A nanobody against a bacterial sulfurtransferase

Target sulfurtransferase: MSDITAQEVHKLITDNQGNDNFVILDVRAPQEFASGYIEGAINFNYIASNFKEEIEKLDRNKTYLVYCQSGRRSSAATKIMQELGFEDVYNMQGGFSQWQAENLSVVKE

Starting nanobody: EVQLVESGGGVVQPGGSLRLSCVASRIIFEKNAFAWYRQTPGNQRDWLATILYGALAFYADSVKGRFTVSRDNAKNTVYLQMNSLRPEDTALYYCRDRNGNYWGQGTLVTVSS

The predicted pose of the binder on its target:
């Protein structure tokens, strides 16, 4: 299990722009996502009843960076993904809260 | 106990290229991330690049665009391809697993005309 820091995530995003094999998953609730998120993230609500079904549709061969607000939901989500055969999955330590505390860029729709 | 052995260092002219190798043992290689560092005498080790469990990597600004880290899980080996080398790249180069505390002897790279 590997947690990576918000600053490491920022470098990873910068260094891998246009890499279709790198996917950012925001596992917060849709309202949290709508209030601001990391550019490029797609939203998969961890507490939704269909979370596991939706994750099962994803390509196992890609790299996934998973975050939530604090890191708790995303830590659980990465464990589910690992059980489903995803081998290249990372949790962002401290979640979106840490990302915001470090003044890293946020996108809002 | 993790063991990492660096090799491939040598003397090159400015603008030249080298490929460093790091062979890991006593570790589940495919489940670990690895990083490259370098050190000049009297200074602390500087982080250069990290490669995650797959092929994704990120770099220090000082080497971005010139250095590429890669891995071969079948050979338990991490590589650092160094291009467009400059005299300031002269240093002892180390690899280590991201979570480990092991520092081997490193491999020396000298860039001089």
């Amino acid at each position: 299990m590997s947690d990576i820091t918000a600053q490491e995530v920022h470098k990873l995003i910068t260094d891998n722009q246009g890499n279709d094999n790198f996917v950012i998953l925001d596992v917060r609730a849709p309202q949290e996502f709508a209030s601001g998120y990391i550019e490029g993230a797609i939203n998969f609500n961890y507490i939704a009843s269909n979370f596991k079904e939706e994750i099962e549709k994803l390509d196992r061969n890609k790299t996934y960076l998973v975050y939530c607000q604090s890191g708790r939901r995303s830590s659980a989500a990465t464990k589910i993904m690992q059980e489903l055969g995803f081998e290249d999955v990372y949790n962002m330590q401290g979640g979106f809260s840490q990302w915001q505390a470090e003044n890293l860029s946020v996108v809002k729709e | 106990e993790v063991q990492l052995v660096e090799s491939g260092g040598g003397v090159v002219q400015p603008g030249g290229s080298l490929r460093l190798s790091c062979v890991a043992s006593r570790i589940i290689f495919e489940k670990n991330a690895f990083a490259w560092y370098r050190q000049t005498p009297g200074n602390q080790r500087d982080w250069l690049a990290t490669i995650l469990y797959g092929a994704l990597a990120f770099y220090a600004d000082s080497v971005k665009g010139r250095f590429t880290v890669s891995r071969d899980n079948a050979k338990n080996t991490v590589y650092l391809q160094m291009n467009s080398l400059r005299p300031e790249d002269t240093a002892l180069y180390y690899c280590r697993d991201r979570n480990g505390n092991y520092w081997g002897q490193g491999t020396l790279v000298t860039v001089s005309s």

The site spanned a target helix carrying Glu8, Lys11, Leu12, Asp15 and Asn16, strand residues Phe22, Thr63 and Tyr90, and loops holding Ser2, Asp3 and Asp88. The nanobody met it mainly through CDR2, with additional contacts from framework Trp47 and Lys64 and CDR3 Arg98. Numbering runs sequentially along each chain, without an antibody scheme. All structures here were computed, so every effect on binding is a prediction.

Modeling suggested that L56W in CDR2 with R98Q in CDR3 loosened binding relative to the starting design. The binder's Leu56 had packed against target Leu12, Phe22 and Thr63, while its Arg98 formed a salt bridge with Glu8 and hydrogen-bonded to the Asp3 backbone. The variant could not be placed reliably, leaving added bulk and lost charge both possible causes.

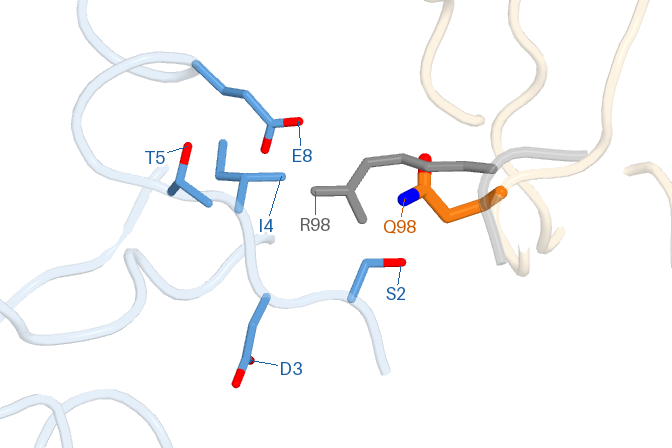
R98Q laid onto the earlier pose near target Asp3 and Glu8, with the old side chain gray, the new one orange and target residues blue. Here and below, any dashes link polar atoms that lie close in one sampled model; a bond that most other predictions lack is treated as absent in the text.

The variant combining F58W and Y59T in CDR2 was a weaker predicted binder than the start. Phe58 had lain against target Glu8, Lys11, Leu12 and Asp15, and the Tyr59 backbone had hydrogen-bonded to Asp15. No dependable pose emerged to show which edit mattered.

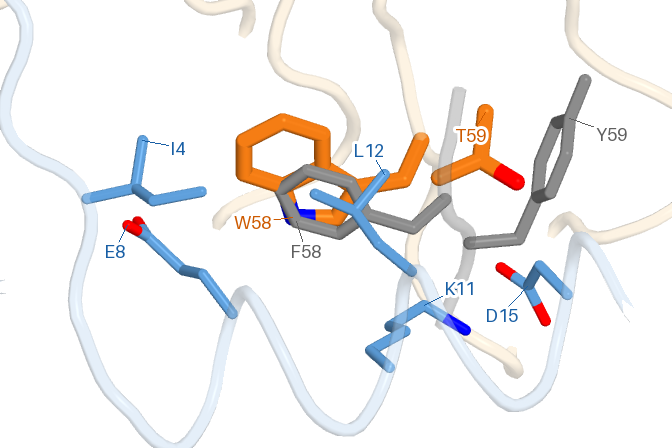
F58W and Y59T with target Glu8, Lys11, Leu12 and Asp15.

With G54Y and A57V, predicted binding diminished. These CDR2 positions had used their backbones to bond to target Asp88 and Asn16, respectively. Larger side chains may have disturbed that close approach, but the pose was too uncertain to tell.

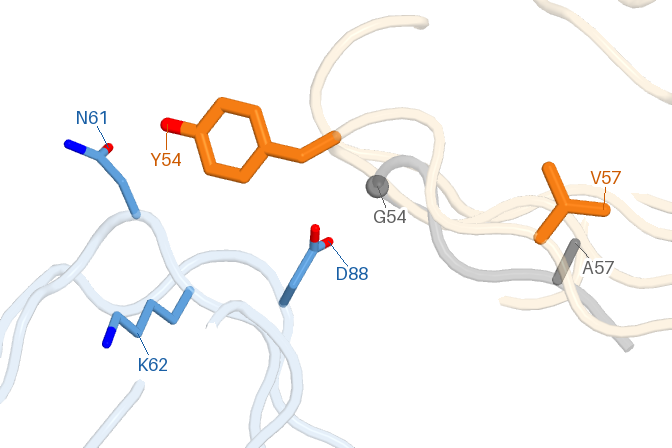
G54Y and A57V with target Asn61, Lys62 and Asp88.

L56R pointed to a possible loss of affinity in the model. It put a charge where leucine had covered the target's largely nonpolar Leu12, Phe22 and Thr63 patch. Burying a charge is costly, a plausible explanation although no trustworthy pose was found.

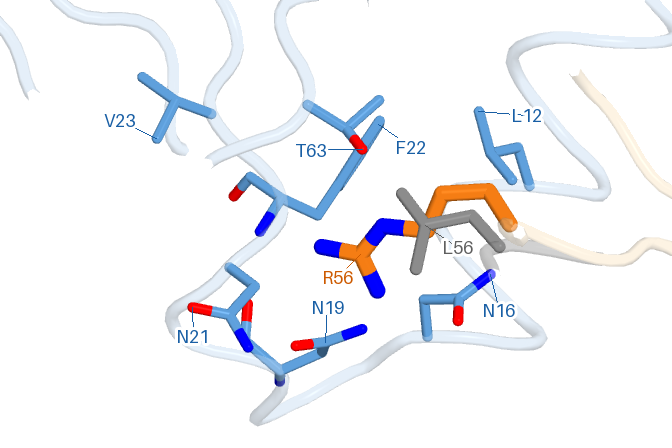
L56R laid onto the earlier pose near target Leu12, Phe22 and Thr63.

The calculations suggested that L56K also loosened binding, again without a settled pose. Since tryptophan, arginine and lysine had all appeared in poorer variants, this target patch seemed to prefer a medium-sized aliphatic side chain.

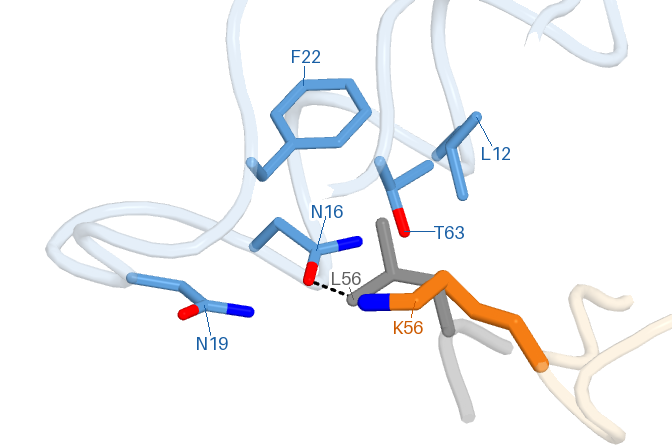
L56K with target Leu12, Phe22 and Thr63.

F58W alone gave a weaker predicted binder than the start. Its placement was uncertain, but the larger indole may have fitted the target helix around Lys11 and Leu12 less well than the phenyl ring.

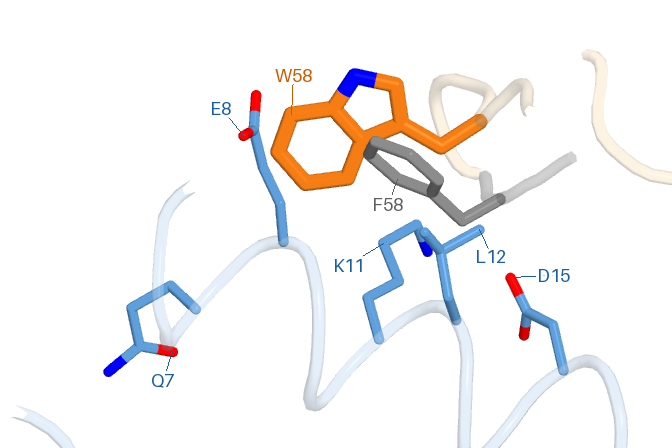
F58W with target Glu8, Lys11, Leu12 and Asp15.

For F58Y with Y59D, computed binding diminished and no reliable pose remained. One edit added a hydroxyl to the ring lying on the target helix, and the other put an acid near target Asp15. Either could have been unfavorable.

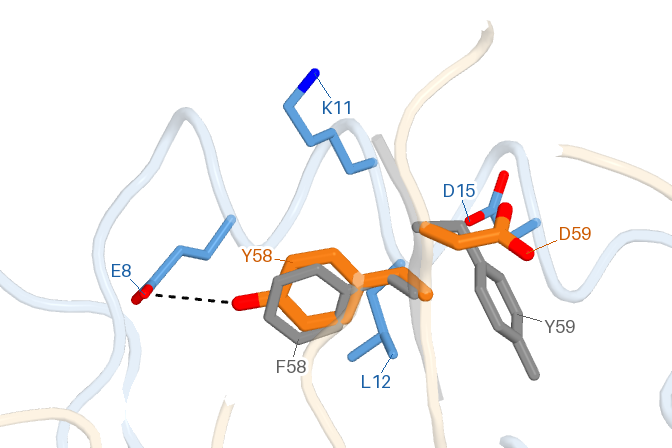
F58Y and Y59D with target Glu8, Lys11, Leu12 and Asp15.

Y53L in CDR2 with R98M in CDR3 signaled a predicted affinity gain. Leu53 kept the backbone hydrogen bond to target Tyr90 but gave up tyrosine's packing there and its contacts with Ser2. Met98 traded arginine's polar bonds for packing on target Met1, whose backbone gained a hydrogen bond from binder Asn99. The Glu8 salt bridge thus appeared dispensable, though neither edit could be credited separately. Both were carried forward.

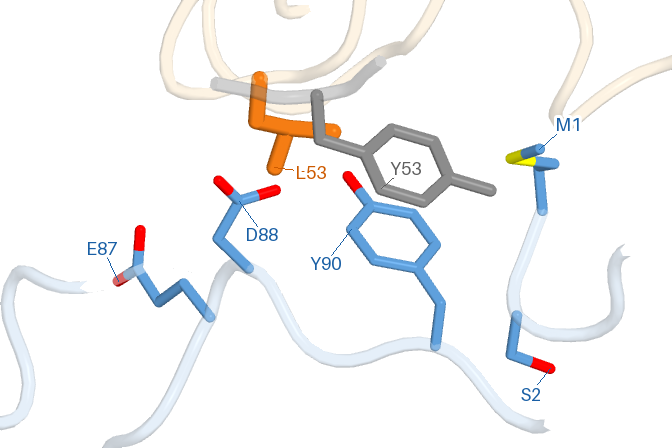
Y53L with target Ser2, Glu87, Asp88 and Tyr90.

The modeled complex suggested that G100N in CDR3 tightened binding over the best design so far, and the edit was kept. Neither residue touched the target steadily, although binder Ala33 in CDR1 gained packing on target Met1. Any benefit was probably indirect, perhaps through loop shape.

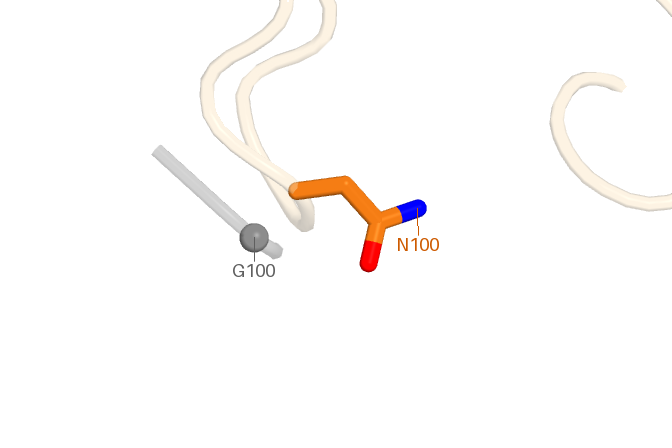
G100N, with no target residue close enough to draw.

The A57Q variant was a stronger predicted binder and became the best design so far. The backbone bond to target Asn16 persisted. Binder Trp47, Leu53 and Phe58 gained packing on Glu8, Glu87 and Ile4, respectively, while Ala33, Met98 and Asn99 lost their contacts with target Met1. Glutamine added no contact itself, so it may have helped by shifting how the nanobody sat.

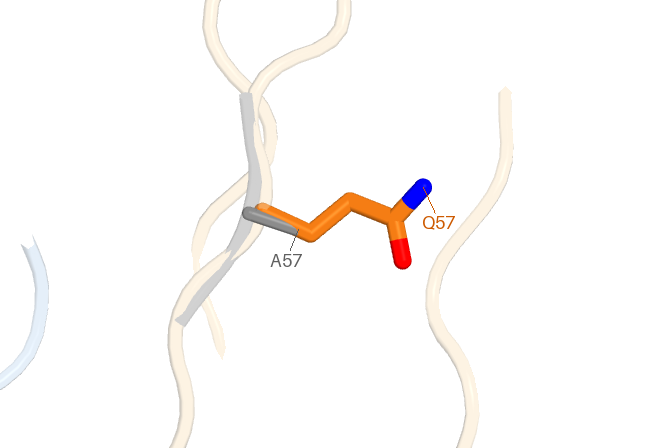
A57Q, with no target residue close enough to draw.

With L52V in CDR2, predicted binding fell sharply. Leu52 had packed against target Leu12 and Tyr90, and the variant had no dependable pose. Valine, shorter and branched nearer the backbone, probably could not fill the same space.

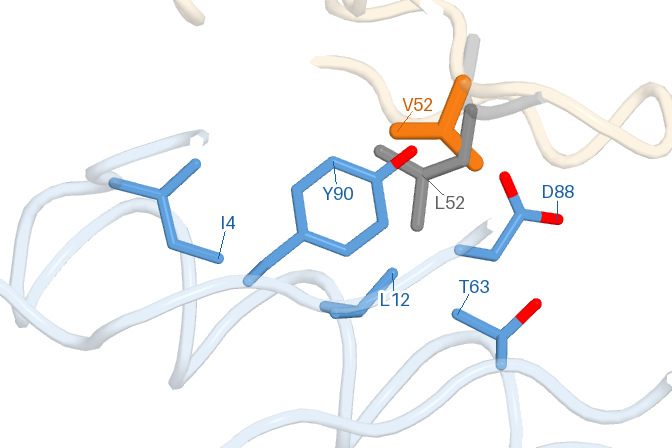
L52V with target Ile4, Leu12 and Tyr90.

A33M in CDR1 with G54S in CDR2 pointed to a large loss of computed affinity. Met33 extended alanine's packing on target Tyr90 to Ser2 and Ile4, and Ser54 replaced glycine's backbone bond with hydrogen bonds to Thr63 and Asp88. However, binder Trp47, Leu53 and Leu56 lost packing on Glu8, Glu87 and Asn16, respectively. The new local contacts may have come at the expense of overall fit.

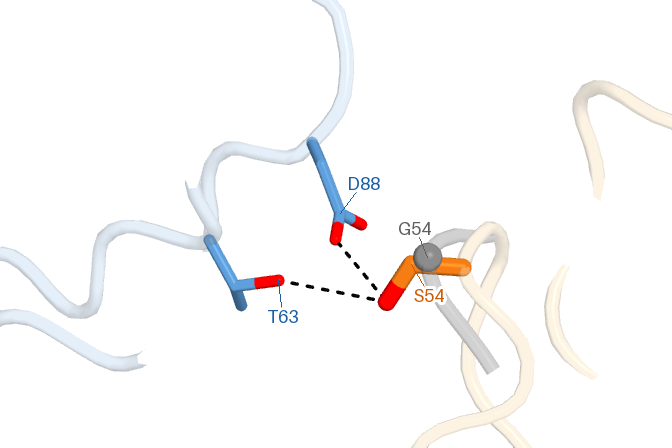
G54S with target Thr63 and Asp88.

Modeling suggested that Y59R loosened binding greatly. Arg59 kept the backbone bond to target Asp15 and added a salt bridge to it, and binder Met98 regained packing on Met1. Yet binder Trp47, Phe58 and Lys64 lost packing on Glu8, Ile4 and Asp15, respectively. An exposed salt bridge often contributes little, and this one apparently did not compensate.

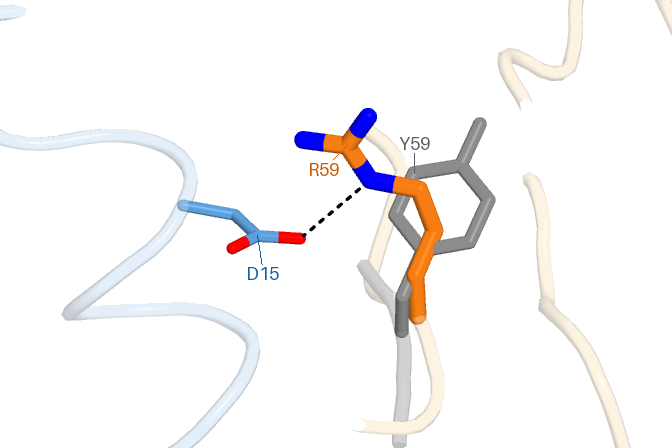
Y59R with target Asp15.

The variant combining Y59I with N99K in CDR3 was a much weaker predicted binder. Ile59 retained the backbone bond to target Asp15, whereas Lys99 only grazed Ser2, to which asparagine had hydrogen-bonded. Binder Leu53 gained packing on Asp88, but Lys64 again lost its packing on Asp15, hinting that the Tyr59 ring supported this edge of the interface.

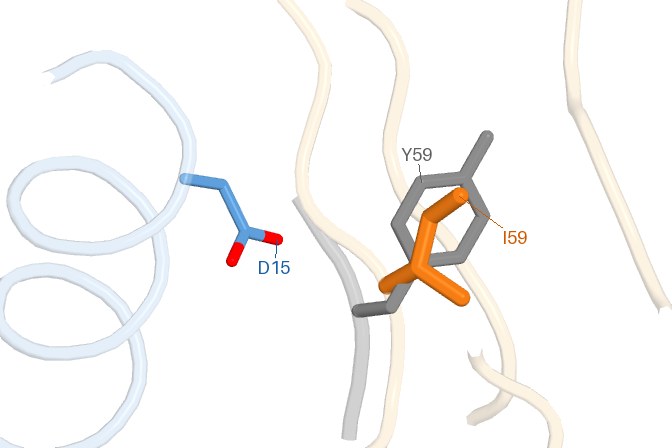
Y59I with target Asp15.

For Q57P with F58N, computed binding dropped steeply, leaving no credible pose. Proline lacks an amide hydrogen and constrains the backbone, which could have broken the bond to target Asn16. Asparagine removed the ring that had covered Ile4, Glu8, Lys11, Leu12 and Asp15. Either change might have sufficed.

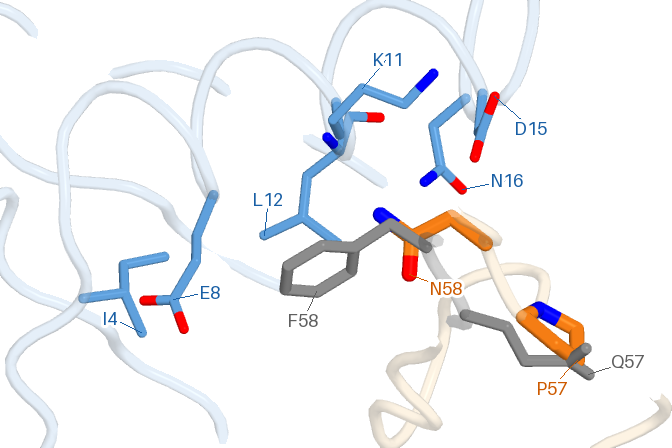
Q57P and F58N with target Ile4, Glu8, Lys11, Leu12, Asp15 and Asn16.

A55G in CDR2 with N99R signaled a predicted affinity gain, and both edits were kept. Position 55 made no steady contact before or after, and Arg99 merely brushed target Met1 and Ser2 in place of asparagine's hydrogen bond to Ser2. Binder Leu53 gained packing on Asp88. Glycine may have eased the CDR2 turn, but the contacts did not clearly explain the gain.

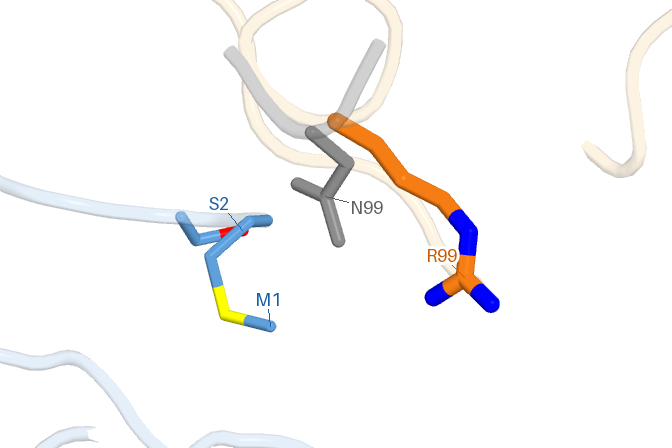
N99R with target Met1 and Ser2.

The modeled complex suggested that G54T loosened binding relative to the best design so far. Threonine replaced glycine's backbone bond with hydrogen bonds to target Thr63 and Asp88, and packed on Asp88. Binder Leu52 and Leu56 lost packing on Leu12 and Asn16, respectively, so a side chain here may have displaced the loop.

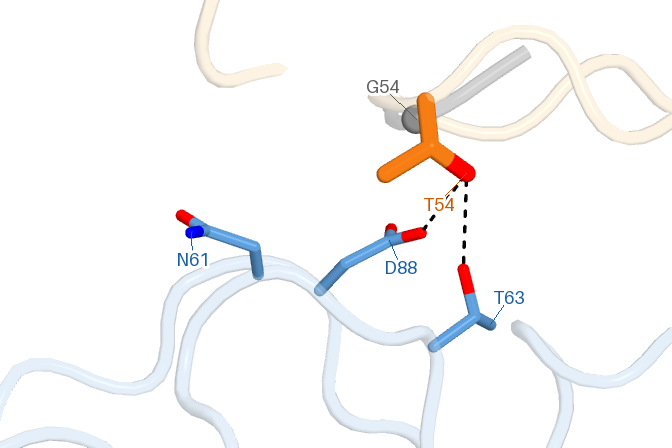
G54T with target Asn61, Thr63 and Asp88.

The variant pairing G54R with F58W was a far weaker predicted binder. Arg54 kept the backbone bond to target Asp88, packed on it and formed a salt bridge with Glu87. Trp58 touched Met1 instead of Ile4 while retaining the helix contacts. Binder Leu56 gained packing on Leu12, but Trp47, Leu52 and Leu53 lost packing on Glu8, Leu12 and Glu87, respectively. Both positions had already fared poorly with larger residues, so either could have been responsible.

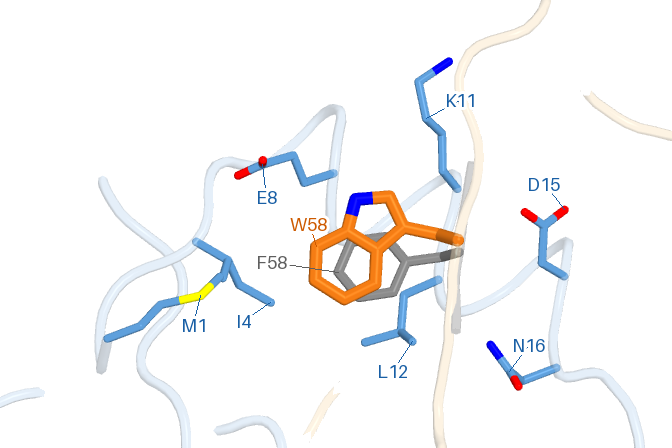
F58W with target Met1, Ile4, Glu8, Lys11, Leu12 and Asp15.

The best design overall carried Y53L, A55G, A57Q, R98M, N99R and G100N. It was predicted to bind far better than the start, with a confidently modeled interface.

Final nanobody: EVQLVESGGGVVQPGGSLRLSCVASRIIFEKNAFAWYRQTPGNQRDWLATILLGGLQFYADSVKGRFTVSRDNAKNTVYLQMNSLRPEDTALYYCRDMRNNYWGQGTLVTVSS

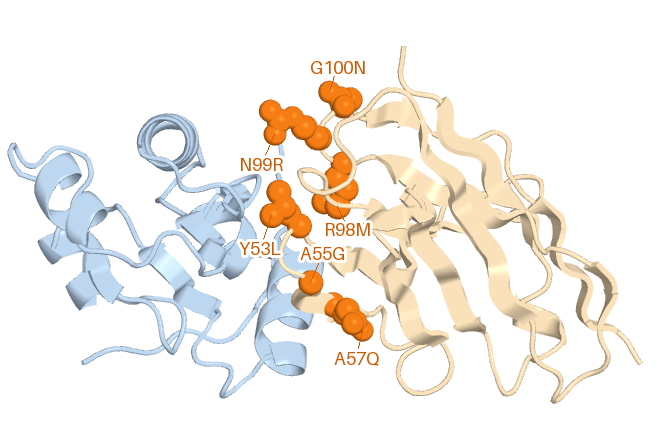
The final complex, with the target pale blue, the binder pale orange and side chains that differ from the start as orange spheres.

For this target, the predictions favor a closely fitted CDR2. Its nonpolar core is Leu52 against target Leu12 and Tyr90, Leu56 against Asn16, Phe22 and Thr63, and Phe58 against Ile4 and the helix from Glu8 to Asp15. The backbones of binder residues 53, 54, 57 and 59 bond to target Tyr90, Asp88, Asn16 and Asp15, with leucine, glycine, glutamine and tyrosine the favored residues at those binder positions. Around the rim, binder Trp47 packs on Glu8 and Lys11, Ala33 packs on Tyr90, and Lys31, Asp61 and Lys64 pair with the opposite charges of Glu87, Lys11 and Asp15.

The predictions argue against shortening Leu52, adding a side chain at 54, putting charge at 56, enlarging Phe58 or replacing Tyr59. They favor keeping that packing intact over adding hydrogen bonds or salt bridges, and varying instead the positions whose side chains make little steady contact, such as 55, 57 and CDR3 residues 98 to 100.